Q: A tryptophan sits on one helix of our target, a UPF0146 family protein from Methanothrix sp., and a 75-residue minibinder is modelled against the surface around it.

The target is: MKGDQLKGDQAEGDQAEGDQTEGDQTEGDQTEGDQLKGDQLKGDQLKGDQLKGDQLEKDLAKGDQLEKDLAKGDPAERDLAEFIAKHYSGRVAEVGVGHRPHLARMLLDLGLDPILTDREERLLDGMRVEKDDIFAPRWEIYQGAALIYSIRPPLEMQLAIGELAAALGADIILRPLQDEVADLPGFKRRLVNSGRASFYLFRMKD

The starting binder is: NGETGEERELRKELEAAAKIYKAKRRELKTLYQRLEAASKSGDEAEAARLREEINKVLEEFLELFREYARIYSLL

Modelled complex:
Amino acid sequence: MKGDQLKGDQAEGDQAEGDQTEGDQTEGDQTEGDQLKGDQLKGDQLKGDQLKGDQLEKDLAKGDQLEKDLAKGDPAERDLAEFIAKHYSGRVAEVGVGHRPHLARMLLDLGLDPILTDREERLLDGMRVEKDDIFAPRWEIYQGAALIYSIRPPLEMQLAIGELAAALGADIILRPLQDEVADLPGFKRRLVNSGRASFYLFRMKD
Amino acid sequence: NGETGEERELRKELEAAAKIYKAKRRELKTLYQRLEAASKSGDEAEAARLREEINKVLEEFLELFREYARIYSLL
Repeated sequence: MKGDQLKGDQAEGDQAEGDQTEGDQTEGDQTEGDQLKGDQLKGDQLKGDQLKGDQLEKDLAKGDQLEKDLAKGDPAERDLAEFIAKHYSGRVAEVGVGHRPHLARMLLDLGLDPILTDREERLLDGMRVEKDDIFAPRWEIYQGAALIYSIRPPLEMQLAIGELAAALGADIILRPLQDEVADLPGFKRRLVNSGRASFYLFRMKD
Repeated sequence: NGETGEERELRKELEAAAKIYKAKRRELKTLYQRLEAASKSGDEAEAARLREEINKVLEEFLELFREYARIYSLL
């Protein structure tokens, strides 16, 4: 039910080791011997290792517990992606992407321009996740978005998305956990069932 | 029972607040269009001025929208 391959298919940035199973892995340690650690060239230090190391560690902590067979794609996510691509074009924004790149990957393959944001910067499946605090958003990264969408956002995040979308003039799609969905001032909410996807579409009142 | 009068006043306030934030949003959209035009024409000074103006108008929009949302929550 939850969208994004992350419920059914996790980002498998294979090189990102979203699954360092465990146990201890000392293995989260991409640090050993693998890339040129002893040779972290100056120009690359911050870019290569710190971002990757921190993001990988967070990914591992979350991915271990959320691991599902993400390679197979969630049919509901595919139907949601097709709905979005049918009704929107150009820039769309996924707020709170977490570690789940599959929906954005499908939208990109369908010709849209998805932007991924989360509180932590990371690289998912070759796509950059912009660091952004939705409660104090960097407005400019969302400019031109026709749609803001989010999977399983908590209620307070939904309200913040409502403010951002109202300022942009964008529609909103929310796929909440267990129907925990807010009523967003200024928008008309509609439950949509499209194929196997079930989600709420908010269109700005007129 | 007594709620009807107060609710009617809140609905009037809600409608007035909505007109106000929507007018501000139209102003914001106009500024964004002008920024796109300045960027396409390479007018960097105008683009910089417009970005600052957009930030100011955005803050004004958010204040007005939050007042609308506050009234909305009372209904």

How should I read the comparisons?

A: Every structure and binding effect here is a computed estimate that only experiments could confirm. Each step mutates the best design so far, and its mutations carry forward only if the variant ranks higher. Mutations are always in the binder, and residues numbered above 75 belong to the target.

Q: The first step is F61I/Y72F. On binder helix 2, F61 rests on the target's A166 and A167, while Y72 lies against D183 and P185 and hydrogen-bonds to D183. What happens?

A: Predicted binding is far weaker, and the variant has no reliable placement. Losing the ring at 61 or the hydroxyl at 72 could be responsible.

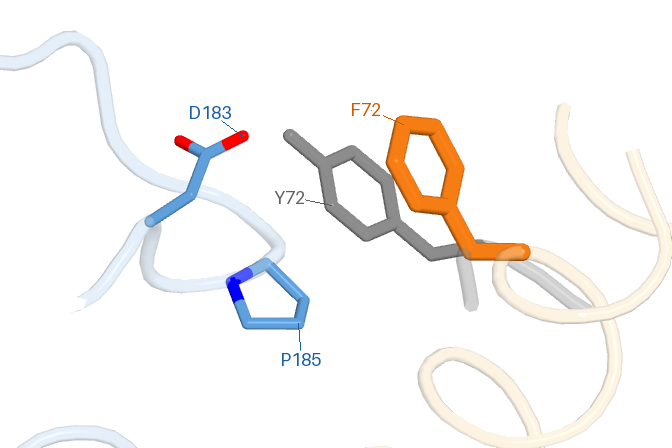
Y72F overlaid on the earlier pose near D183 and P185, with the old side chain gray, the new one orange and target residues blue. Each close-up shows one of several predicted models, with close polar atoms joined by dashes; the text goes by what most predictions agree on, which may be fewer bonds.

Q: What about R25S/R51Q? R25, on helix 1, hydrogen-bonds to the target's A166 backbone and touches M204; R51, on helix 2, has no stable partner.

A: This ranks higher, so both mutations carry forward. S25 only grazes A166, while Q51 hydrogen-bonds to Q143. The binder's Y21 now meets M204, and its K22 bonds to the D206 backbone. Removing the long arginine may let these neighbors settle in, though either mutation could account for the gain.

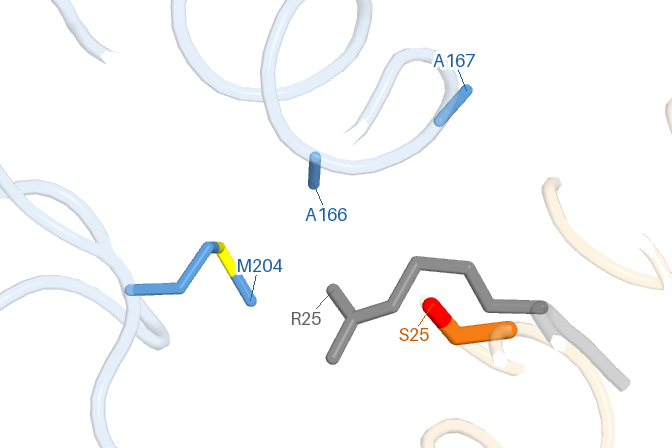
R25S beside the target's A166, A167 and M204.

Q: Next is Y32N/F65L. Y32, on helix 1, leans on the target's Q143, and F65, on helix 2, covers E163 and A166.

A: The variant is a much poorer predicted binder, with no dependable pose. Both mutations remove an aromatic ring, and the smaller replacements probably cover too little surface.

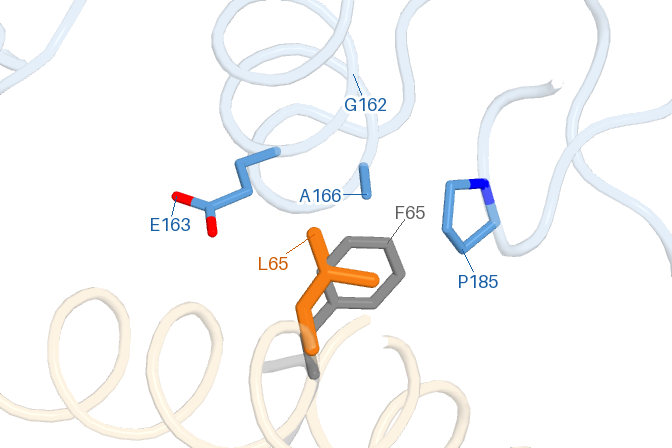
F65L overlaid on the earlier pose near the target's G162, E163, A166 and P185.

Q: And A69Q/Y72I? Both helix 2 residues currently sit against the target's P185.

A: It ranks far lower. Both new side chains still touch P185, and Q69 adds a hydrogen bond to its backbone, but the binder's R66 and Y68 lose their packing against E163 and P185, respectively. The added bond apparently cannot make up for a looser fit nearby.

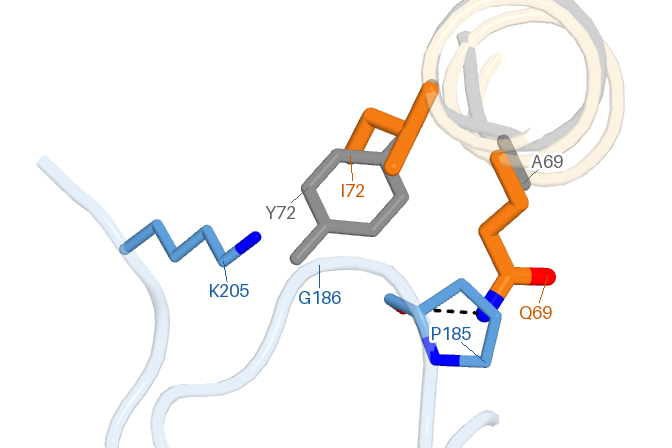
A69Q/Y72I by the target's P185, G186 and K205, with the old binder overlaid on the new pose.

Q: How does Y21R/A69M fare? Y21, on helix 1, contacts the target's M204, and A69 contacts P185.

A: It is predicted to bind much more weakly, and its position is uncertain. Arginine may suit the nonpolar M204 less well than a ring does, or methionine may be too bulky at 69.

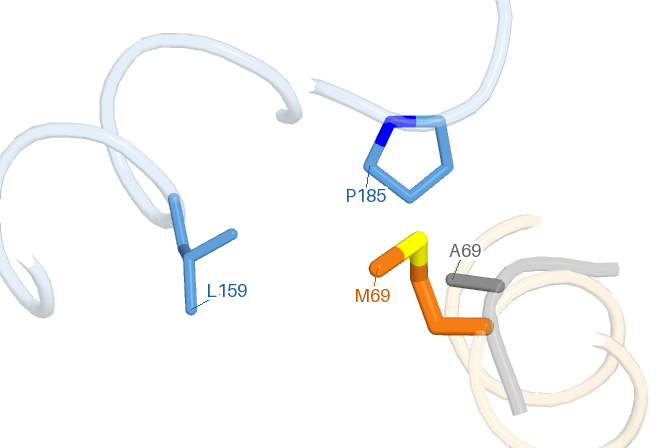
A69M overlaid on the earlier pose near the target's L159 and P185.

Q: In K29F/R66K, helix 1's K29 has no lasting contact, while helix 2's R66 lies along the target's E163 and forms a salt bridge with it. What is the result?

A: Predicted binding is far weaker, with no trustworthy pose. Lysine keeps the charge, so arginine's reach and broad tip may matter, but the new phenylalanine could equally be the cause.

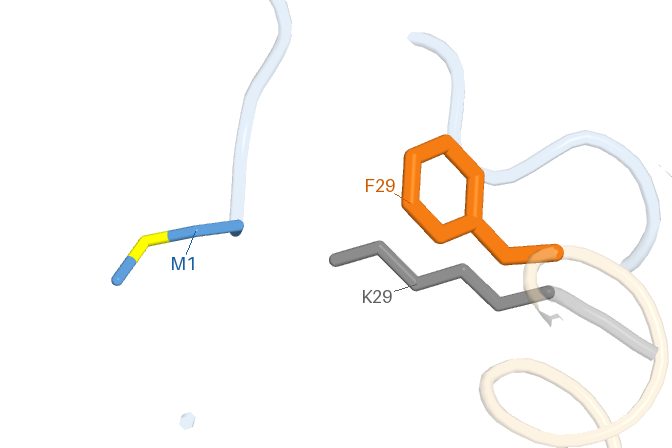
K29F overlaid on the earlier pose, with the target's M1.

Q: What of S25E/L28I? On helix 1, S25 skims the target's A166 and L28 skims A167.

A: The pair is predicted to destabilize the complex greatly. E25 brushes A166 through G169 and M204, and I28 still just reaches A167. These light contacts explain little, though a carboxylate may be unwelcome beside such a nonpolar patch.

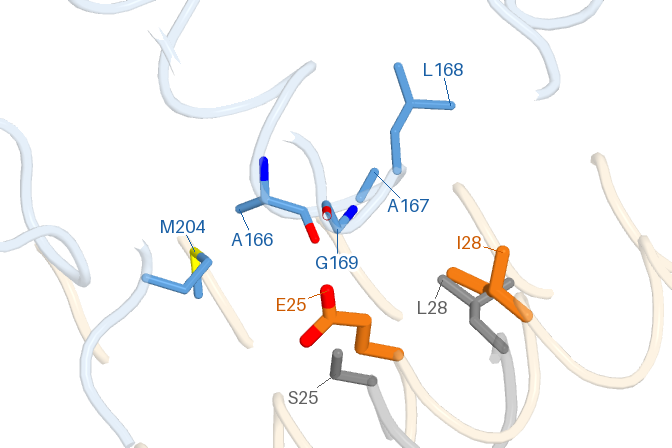
S25E/L28I with the target's A166, A167, L168, G169 and M204.

Q: Now Q51E/L58F, both on helix 2. Q51 hydrogen-bonds to the target's Q143, and L58 rests on the tryptophan, W139.

A: This is predicted to bind more tightly and becomes the best design so far. F58 nestles among P137, W139, L164 and A167, while E51 trades the Q143 bond for a faint touch on W139. The binder's L35 and I54 gain packing against W139 and its N55 hydrogen-bonds to it, although Y32 stops leaning on Q143. The larger ring plausibly fills a hydrophobic hollow, but its effect is not isolated.

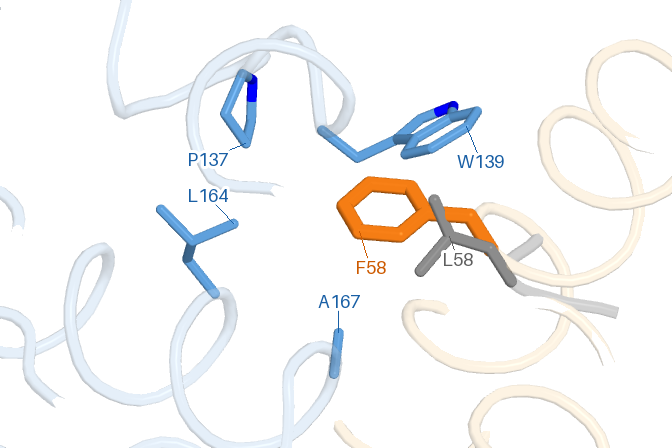
L58F among the target's P137, W139, L164 and A167.

Q: What follows from K22H/Y72F? K22, on helix 1, bonds to the target's D206 backbone; Y72 touches P185 and again hydrogen-bonds to D183.

A: The design ranks much lower, and the binder shifts. H22 finds no steady partner, and F72 keeps only P185. Giving up both hydrogen bonds probably loosens this end of the interface.

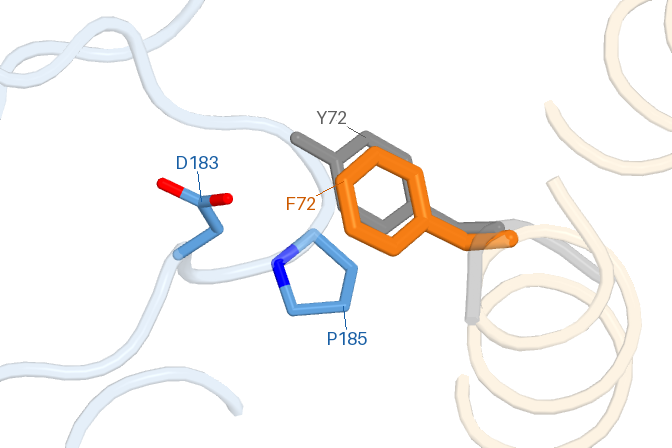
Y72F by the target's D183 and P185, with the old binder overlaid on the new pose.

Q: Then comes L62R/F65N. Both helix 2 residues press against the target's E163, and F65 also against A166.

A: It is a far poorer predicted binder and cannot be placed reliably. Arginine near a glutamate might look attractive, but this patch seems to favor nonpolar cover over E163's carbon atoms and A166.

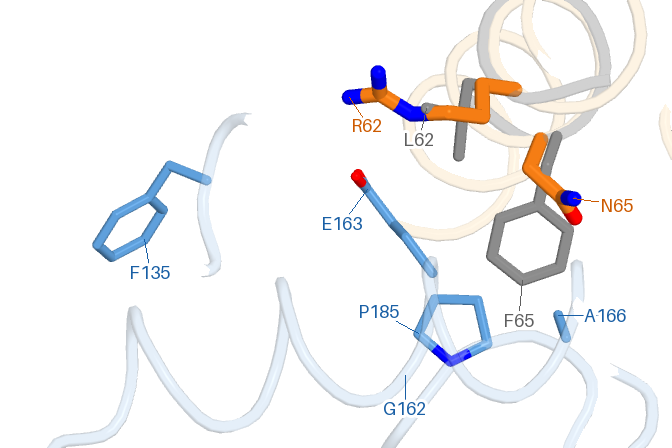
L62R/F65N overlaid on the earlier pose near the target's F135, E163 and A166.

Q: How about E51I/Y72R? E51 just brushes the target's W139, and Y72 engages D183 and P185.

A: Predicted binding is about the same, so neither mutation is kept. I51 lies against W139, and the binder's F65 gains contact with P185. R72 stays on P185 and forms a salt bridge with D183, but the nearby positive charge of K205 may offset that benefit.

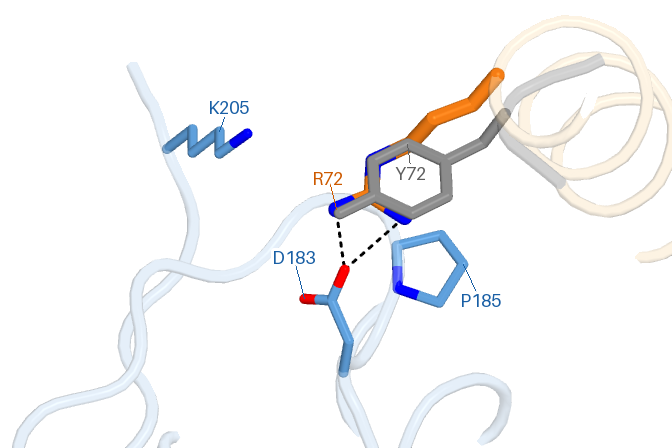
Y72R with the target's D183, P185 and K205.

Q: And S25G/Y72K? S25 lightly touches the target's A166, while Y72 has those same partners.

A: This one is predicted to bind far more weakly, without a settled pose. Glycine may weaken helix 1, and lysine lacks the flat group that tyrosine and arginine share; the two effects cannot be separated.

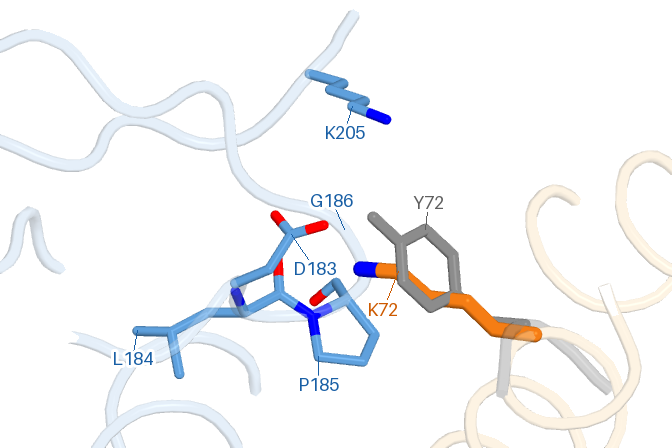
Y72K overlaid on the earlier pose near the target's D183, P185 and K205.

Q: What does N55L/F65K do? On helix 2, N55 hydrogen-bonds to the target's W139, and F65 covers E163 and A166.

A: It ranks far lower, and no convincing pose emerges. Leucine's side chain cannot make that bond, and lysine is probably a poor substitute for a broad ring, even beside an acid.

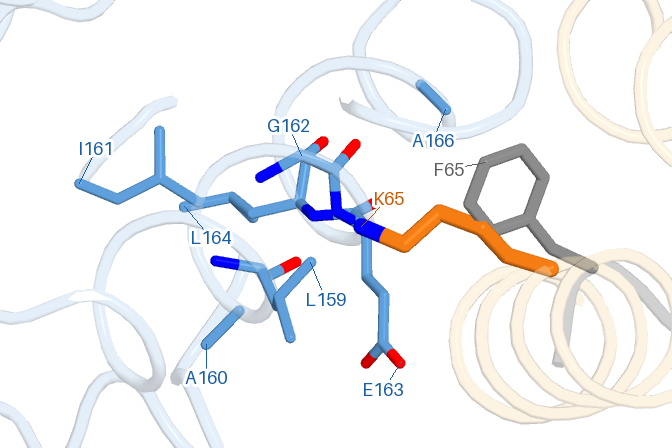
F65K overlaid on the earlier pose near the target's G162, E163 and A166.

Q: Consider K22R/N55M. The old residues hydrogen-bond to the target's D206 backbone and W139, respectively.

A: Predicted binding is much weaker. R22 merely grazes K205 and D206, and M55 grazes W139. The binder's S25 gains a bond to the A166 backbone, while its Y32 swaps a bond to the A167 backbone for packing and a backbone hydrogen bond with Q143. These rearrangements seem not to repay the lost bonds.

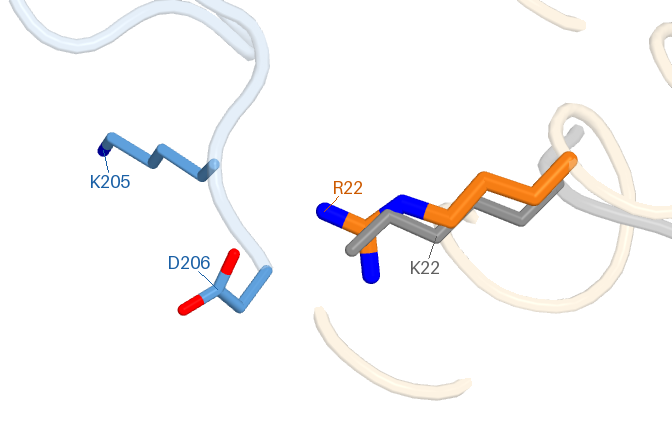
K22R beside the target's K205 and D206.

Q: What about F61S/A69M? F61 lies over the target's A166 and A167, and A69 against P185.

A: Together they are predicted to destabilize the complex severely. S61 hardly reaches A167, although M69 contacts E163 and P185 and the binder's S25 bonds to the A166 backbone. Uncovering the two alanines is a likely cost, and bulk at 69 may add to it.

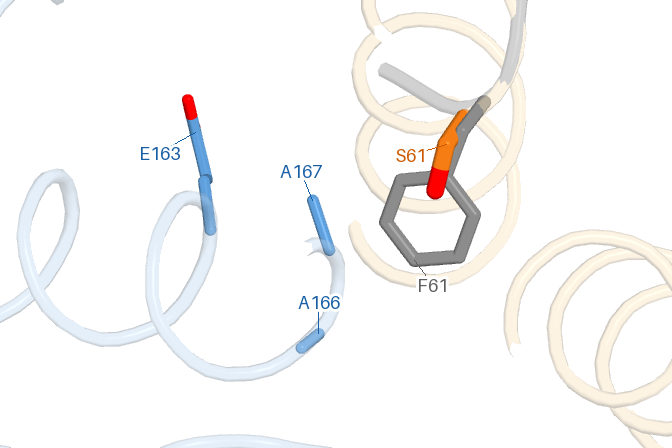
F61S with the target's E163, A166 and A167.

Q: Next, F58W/F61I. F58 sits among the target's P137, W139, L164 and A167, beside F61 on the alanine pair.

A: The variant ranks much lower, with no reliable placement. Tryptophan may overfill the hollow, but F61I also appears in an earlier low-ranking pair and could explain the drop alone.

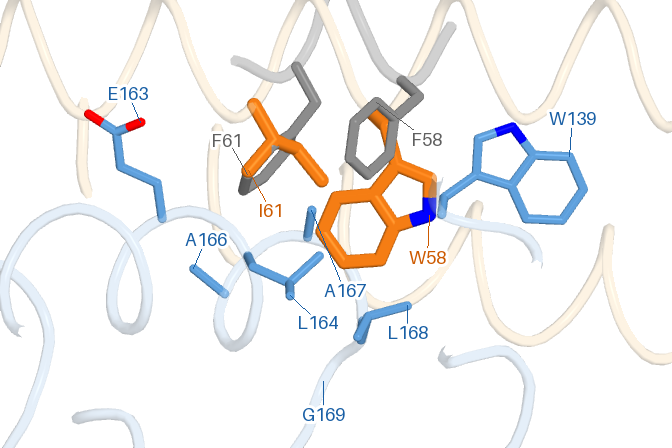
F58W/F61I overlaid on the earlier pose near the target's W139, L164, A166 and A167.

Q: And L28V/R66L? L28 now rests on the target's A167, and R66 makes its salt bridge with E163.

A: That is a much poorer predicted binder, and its pose is unresolved. Leucine cannot pair with the acid, while valine is shorter and less suited to a helix, so both mutations may contribute.

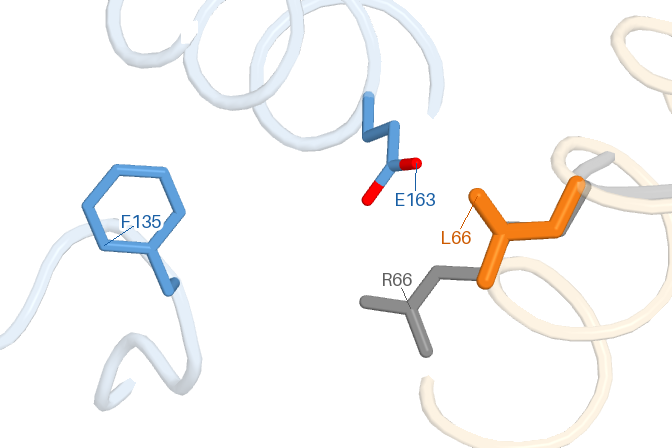
R66L overlaid on the earlier pose near the target's F135 and E163.

Q: What happens with S39E/E51R? S39, on helix 1, has no regular contact, and E51 only skims the target's W139.

A: Predicted binding is stronger, and both mutations are kept. E39 hydrogen-bonds to Q143, and R51, the starting residue restored, lies against W139. Glutamate's longer reach and arginine's tendency to stack on aromatic rings could each help.

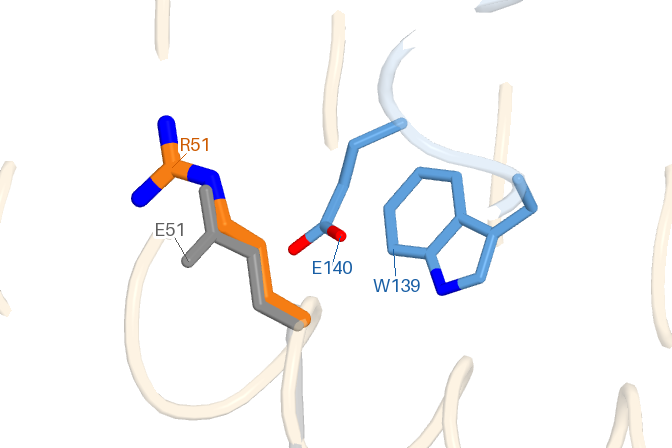
E51R beside the target's W139 and E140.

Q: Which design ranks highest overall?

A: The one from that step, which differs from the start by R25S/S39E/L58F. It is predicted to bind far more tightly than the start, with a confidently modelled interface.

Its sequence is: NGETGEERELRKELEAAAKIYKAKSRELKTLYQRLEAAEKSGDEAEAARLREEINKVFEEFLELFREYARIYSLL

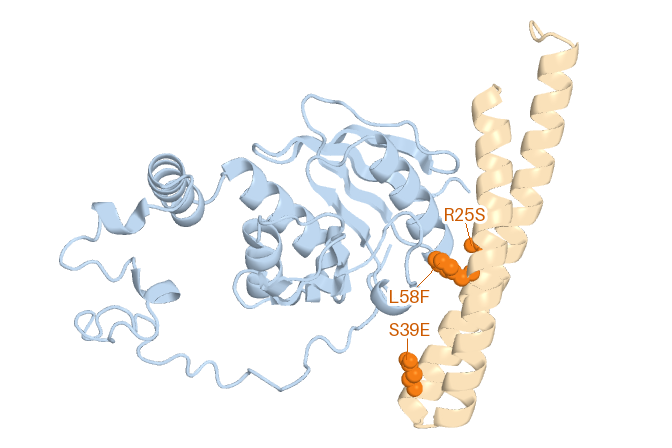
The whole final complex, with the target pale blue, the binder pale orange and side chains that differ from the start as orange spheres.

Q: So what does this target want from a binder?

A: Mutations come in pairs here, so single preferences are inferences. The predictions favor surrounding the target's W139 with the binder's F58, Y32, L35 and I54, plus a hydrogen bond from N55. Binder position 51 accepts varied side chains, and E39 can reach the target's Q143.

Along the target helix bearing E163, A166 and A167, they favor phenylalanines at binder positions 61 and 65, leucines at 28 and 62, and arginine at 66 for the salt bridge. At the P185 loop, they favor Y68, a small alanine at 69, and a flat-ended side chain at 72 that bonds to D183, either tyrosine or apparently arginine. The binder's Y21 and K22 hold the target's M204 and D206, with serine preferred nearby at 25.

The predictions argue against stripping the central rings, enlarging 69, or giving up the hydrogen bonds at 22, 55 and 72. Even conservative swaps, such as K22R and R66K, appear only in variants that rank far lower.